# Side-chain swaps in a minibinder against a DUF86 protein

The starting design was a 76-residue minibinder with two helices, and modelling could not place it reliably on its target, a bacterial DUF86 domain-containing protein. All structures and binding effects here come from computation, not measurement.

Target sequence: MSKEAYNKIISKLQKLDEYIKYLKEVQKINKNQFVEDYHFFGLAERYLQLSIEILLDVGKLLIVIKGLKRPEENQEIFSALCDEKIISEKLADNLMGIANFRNILVHDYEKIDREIVYEKLRDNLEDFENFRKEIVGYVNKHI

Starting binder: HDDSDDDREERREQIELLIRLIIMALRLIRSILEAMEEDADEDDEDSEEWREIYEEIMEDLIRFIIEAIREIIRLL

Modelled complex:
């Protein structure tokens, strides 16, 4: 992998760290306040969307750099990374469906339940941290 | 003694490595071009995002090839 491609991945992961920082502050809000306060709900939606987009973009970069075939659906990006041993099977399983959730956030916001957003914040924030860790580990070793 | 036999052999080995890296980059460019041709008629948001990634990486590879050729010339 060229040094420029490595730098692009690292830059995106640095932005991911910034978004995780904001999401951790929102995560401190208890469930009842989160559901009732549109400022926290809106903040969580925006930064969840941005974080997921980084995961997808990094996955796409790696797929192209390794000369792999584009997956038929973006939700398959993480299993493709797992097949190449770029990320663990556990992480790929935990990220299952996250691309579909991002599509709902962008295109179909009327289906979004605030409790579902809260559950994604609770369940997937650690997965974003683990993605960063596993990608950095892969890039430092293999690229 | 600007140019010992050992120095000349080291330059030759480095040139050969650069040539191999150029060949690998060209193979990846070919793979990217084939992927872009397969997706050429798709006009949805996902396909446009993939095309941006393909183009970005291809530009990086071309820049690498140019710099690698310049380094080969310097080592001659």

Each candidate was built on the reference, the best design up to that point, and compared with it. Residues belong to the binder unless marked as the target's.

## D39W + W50K + I57M

The binder bearing D39W + W50K + I57M was predicted to perform about like the reference. The swaps replaced an acid in helix 1 with a large aromatic, and put lysine and methionine at two hydrophobic positions in helix 2. Neither design had a dependable placement, so the tie said little about these positions. The starting design stayed.

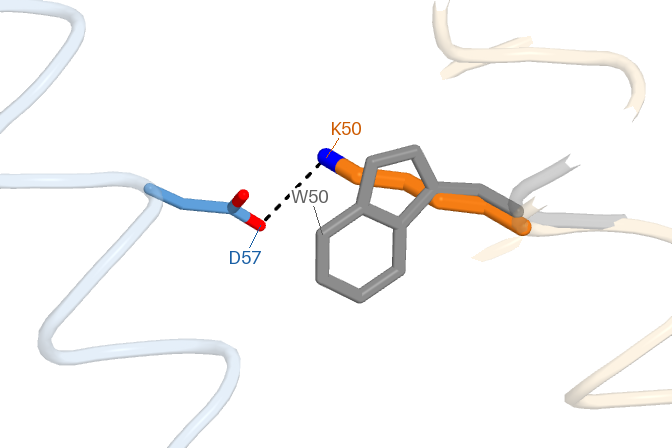
W50K near target D57, with the old binder laid onto the new pose; in close-ups, old side chains are gray, new ones orange and target residues blue. Dashes in these pictures mark polar contacts in a single prediction; the discussion ignores those that don't recur across predictions.

## L28V + I32Y + E38H

Once L28V + I32Y + E38H was introduced, predicted binding weakened. These helix 1 swaps shortened a leucine, added a bulky ring and removed a negative charge. With no reliable pose before or after, contacts could not explain the loss, and the set was dropped.

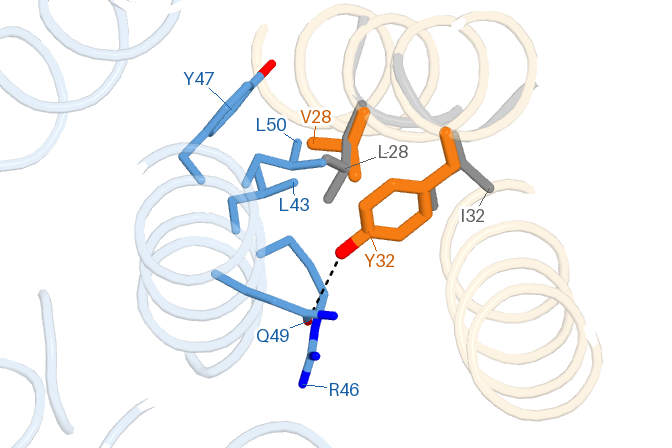
L28V and I32Y with target L43, R46, Y47, Q49 and L50, the old binder laid onto the new pose.

## E45Y

With E45Y, the target was expected to be held more weakly. Trading this helix 2 acid for an aromatic left the binder's placement unresolved, so no structural reason could be given. E45 stayed.

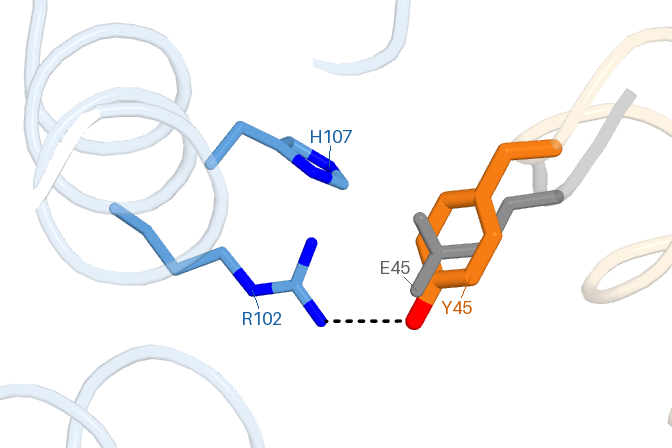
E45Y with target R102 and H107.

## A35F

The A35F variant, modelled with the target, appeared to be a stronger binder. The design now had a credible pose, with the new ring on helix 1 resting against the target's loop at G67, L68 and K69. Phenylalanine offers a broad surface that can cover exposed backbone and the carbon portion of a lysine, and it probably supplied an anchor that alanine was too small to provide. This candidate became the reference.

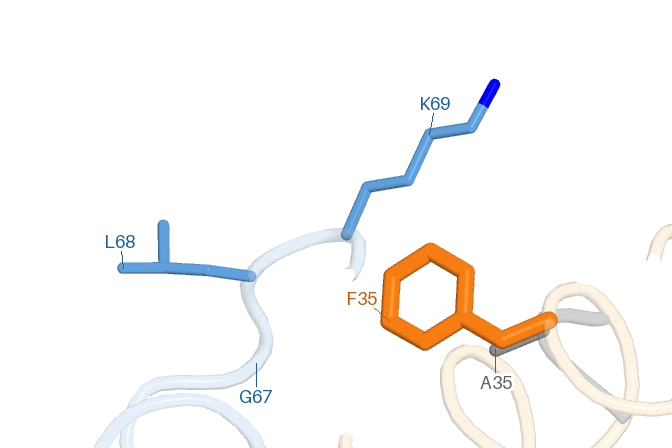
A35F with target G67, L68 and K69.

## D39S

For D39S, the prediction was that binding went down. D39, on helix 1, had formed a salt bridge with target R70 in the same loop. Serine is short and uncharged, and the variant lost its defined pose, suggesting that the charge pair helped position the binder. D39 was retained.

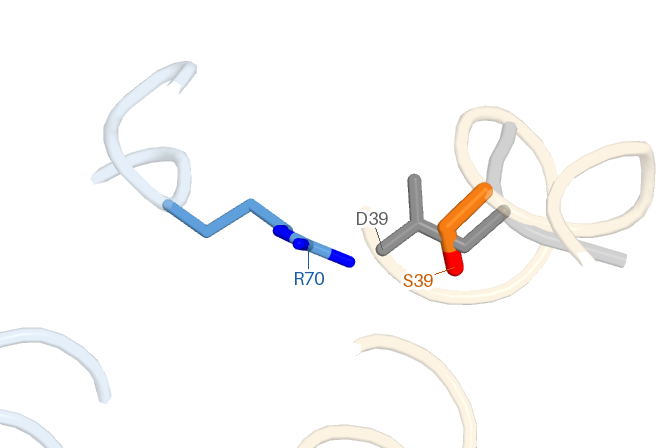
D39S with target R70, the variant laid onto the earlier pose.

## F35P

The binder bearing F35P fell far below the reference in predicted binding. The ring's contact with target G67, L68 and K69 gave way to an uncertain placement. Proline lacks both that broad surface and the backbone NH a helix needs, so it may have harmed contact and fold together. It was rejected.

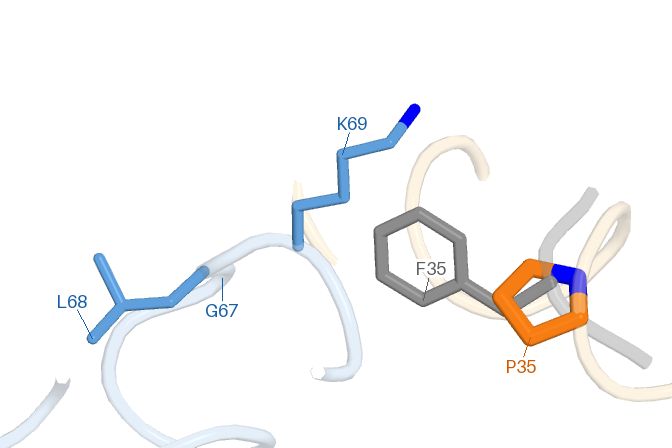
F35P with target G67, L68 and K69.

## D46N

Once D46N was introduced, the binder was predicted to be weaker. D46, early in helix 2, had only grazed target R70 and N74, yet the variant could not be placed reliably. Asparagine keeps the shape and removes the charge, so attraction to the nearby arginine may have mattered more than the light contact suggested. D46 stayed.

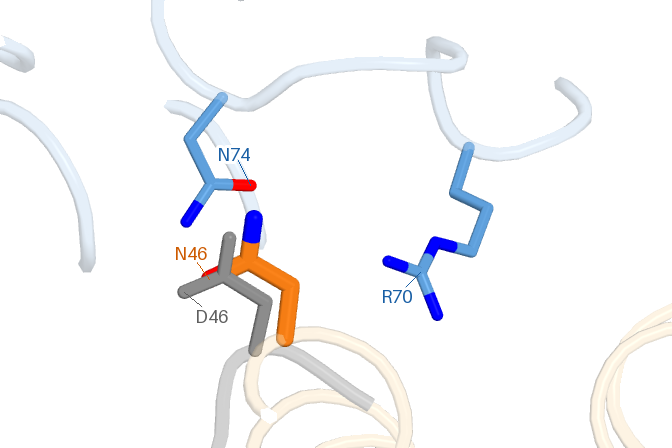
D46N with target R70 and N74, the variant laid onto the earlier pose.

## E56A

With E56A, a weaker hold on the target was expected. E56, on helix 2, had lain against target K8 and formed a salt bridge with it. Alanine made no lasting contact, and the binder adopted a different pose. The long acidic side chain probably helped hold this part of the helix in place, and it was kept.

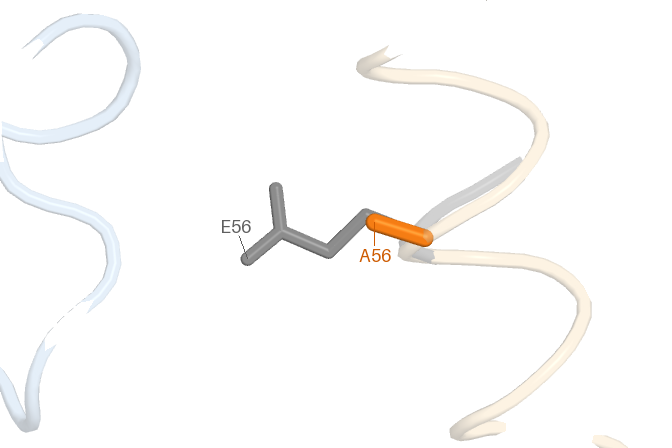
E56A, with the old binder laid onto the new pose and no target residue close enough to draw.

## E38W

In the modelled complex, E38W seemed to make a weaker binder. E38, on helix 1, had paired with the charge of target K69. Tryptophan instead met target S11 in a changed pose, and this new contact apparently did not make up for the salt bridge and the original arrangement. The swap was discarded.

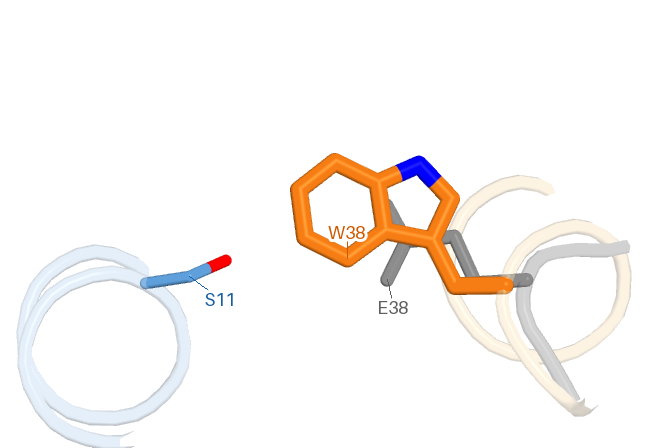
E38W with target S11, the old binder laid onto the new pose.

## S47P

The call for S47P was a large drop in predicted binding. S47, in helix 2, had hydrogen-bonded to target R70, whereas the variant had no settled position. Proline removes the hydroxyl and constrains the backbone, and either could have been responsible. Serine stayed.

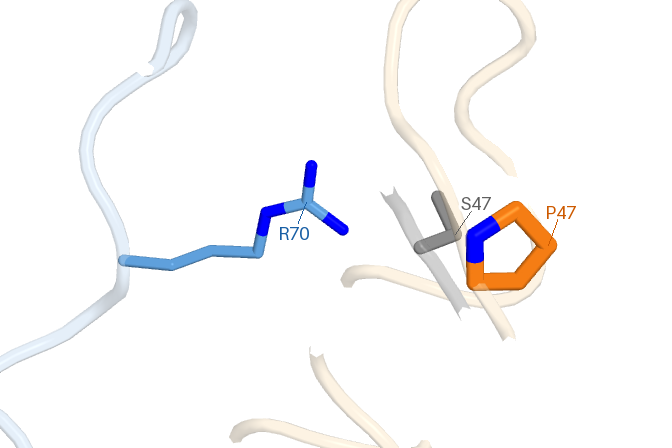
S47P with target R70, the variant laid onto the earlier pose.

## F35K

The binder bearing F35K was predicted to underperform the reference. The ring against target G67, L68 and K69 was gone, as was the reliable pose. Lysine suits a helix well, so this pointed to a need for the ring itself, although a positive charge near target K69 and R70 may have added repulsion. F35 remained.

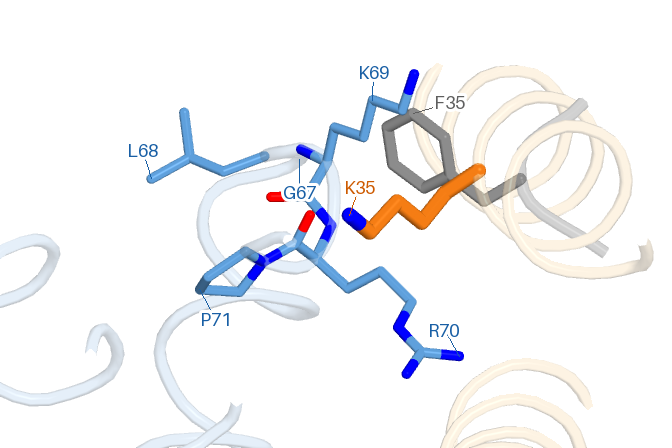
F35K with target G67, L68, K69, R70 and P71, the variant laid onto the earlier pose.

## I57V

Once I57V was introduced, predicted binding tightened. Isoleucine on helix 2 had touched target L61 and V64, while valine touched target V64 and I65. Valine keeps the branched, hydrophobic character with one carbon fewer, which may have let the helix settle better onto this nonpolar patch. The candidate became the reference.

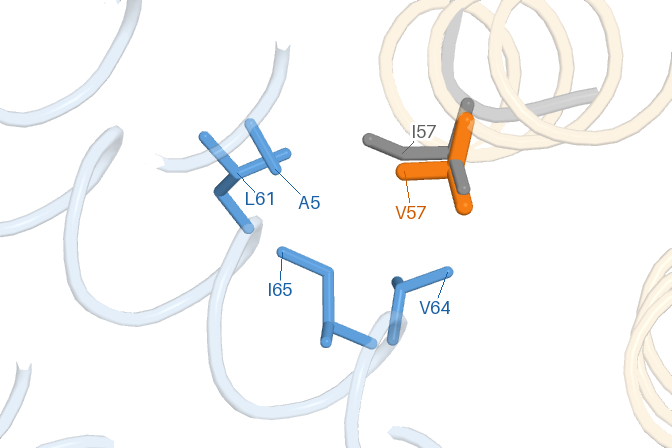
I57V with target A5, L61, V64 and I65.

## D39E + I53L

With D39E + I53L, the target was expected to be held far more weakly. D39 had bridged to target R70, and I53 on helix 2 had nestled against target K60, L61 and V64. Both swaps preserved chemical character, yet the pose became uncertain. Side-chain length or branching may be critical here, though neither swap was tested alone. Both were dropped.

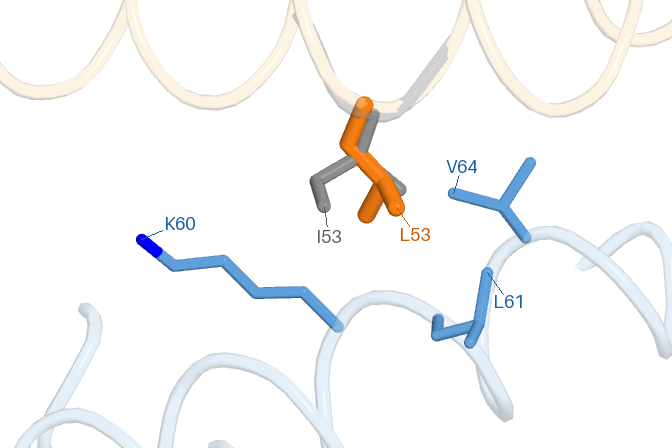
I53L with target K60, L61 and V64, the variant laid onto the earlier pose.

## I32Y + E38D + D46Y

Modelled with the target, I32Y + E38D + D46Y appeared to bind far worse. In the reference, I32 on helix 1 touched target V64, E38 paired with target K69, and D46 now hydrogen-bonded to target N74. The candidate had no trustworthy placement. Crowding by the tyrosines or the shorter reach of aspartate could have contributed, but the effects could not be separated. None was kept.

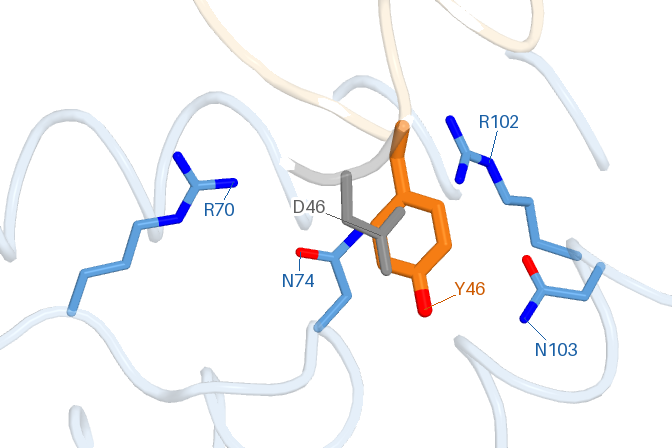
D46Y with target R70, N74, R102 and N103.

## M24Q + D60A

For M24Q + D60A, predicted binding went up. M24, on helix 1, had made no persistent contact, while glutamine reached target M1. D60, on helix 2, had formed a salt bridge with target K8 but also pressed against the like charge of target E4. Alanine sat against target E4 and A5. Relieving the repulsion may have outweighed losing the bridge, although Q24 could also have helped. Both swaps entered the reference.

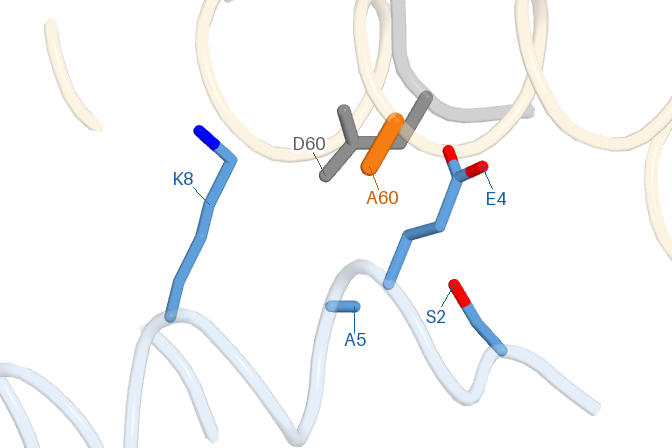
D60A with target S2, E4, A5 and K8.

## F35I + S47Y

The binder bearing F35I + S47Y did far worse than the reference in the predictions. Isoleucine kept contact with target K69 but not G67 or L68, and tyrosine only brushed target R70, where serine had made a hydrogen bond. Elsewhere, D44 gained a salt bridge to target R70, and E45 lost its hydrogen bond to target H107. A looser fit around the loop was a plausible cause, attributable to neither swap alone. The reference stood.

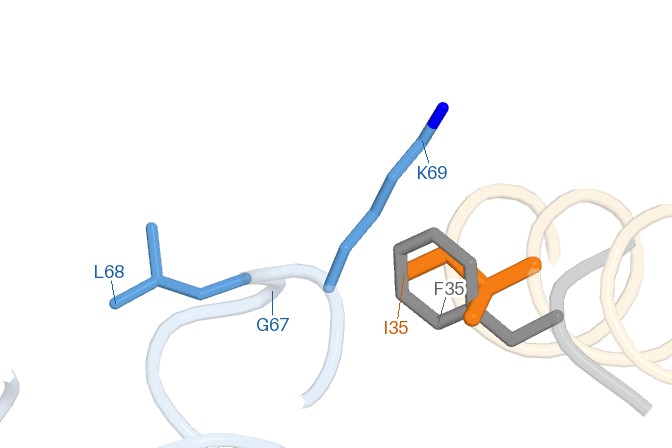
F35I with target G67, L68 and K69.

## R63I + I66R + R74E

Once R63I + I66R + R74E was introduced into helix 2, the binder was predicted to be tighter. R63 had paired with target E4 but sat near the like charge of target K8. Isoleucine still touched target E4 and carried no charge, which may suit a surface where opposite charges lie close together. Positions 66 and 74 made no sustained contact before or after, though indirect effects remained possible. All three swaps were carried forward.

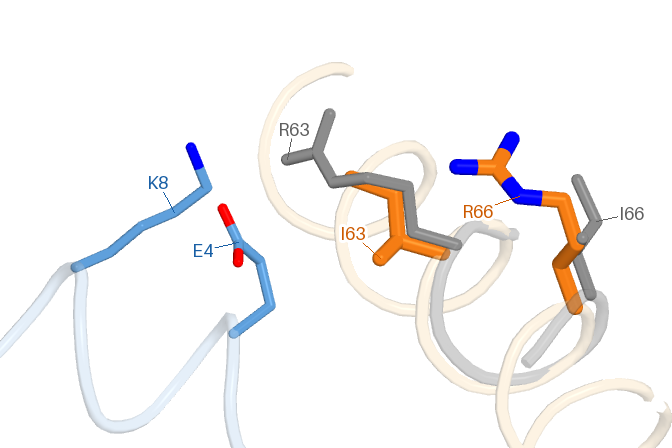
R63I and I66R with target E4 and K8.

## L28P + F35Y

With L28P + F35Y, a much weaker hold was expected. L28 had rested on target I65, whereas proline only skimmed target V64 and I65. Tyrosine hydrogen-bonded to the backbone of target L68 and K69, where phenylalanine had lain against the loop, and E38 lost its salt bridge to target K69. Proline may have distorted helix 1, so tyrosine's own effect remained unknown. The pair was rejected.

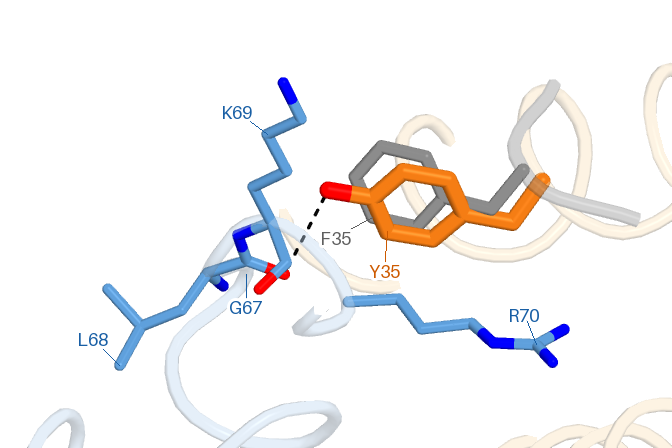
F35Y with target G67, L68, K69 and R70.

## The resulting design

The best design overall carried M24Q + A35F + I57V + D60A + R63I + I66R + R74E. Its predicted binding was far better than the starting design's, and its interface was modelled with confidence.

Final binder: HDDSDDDREERREQIELLIRLIIQALRLIRSILEFMEEDADEDDEDSEEWREIYEEVMEALIIFIREAIREIIELL

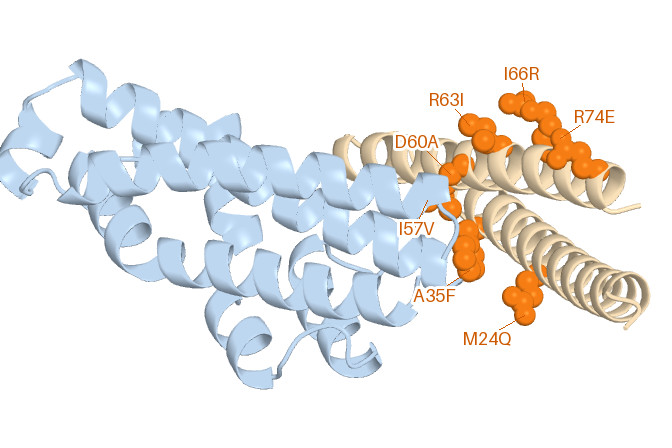
The whole final complex, with the target pale blue, the binder pale orange and side chains that differ from the start as orange spheres.

## What this target wants

The predictions favored hydrophobic cover for the target's helical patch from K60 to I65, supplied by L28, I32, W50, I53, Y54 and V57, with valine preferred to isoleucine at 57. W50 also reached target R70, P71 and I77 and hydrogen-bonded to target N74. On the adjoining target loop, they favored a broad nonpolar ring at binder position 35, where phenylalanine beat alanine, proline and lysine.

Around this core, the favored designs used acids and polar groups: E38 for target K69, D39 and S47 for target R70, D46 near target R70 and N74, E45 for target H107, and E49 for target K60 and R102. Near the target's N-terminus, they kept E56 against target K8 and F64 against target S2. Uncharged side chains at 60 and 63 appeared to suit the mixed charges of target E4 and K8, though both arrived alongside other swaps.

The predictions argued against prolines in the contacting helices and against removing the acids at 38, 39, 45, 46 or 56. They also suggested caution with bulky replacements or changes of side-chain length around the target's K69 and R70.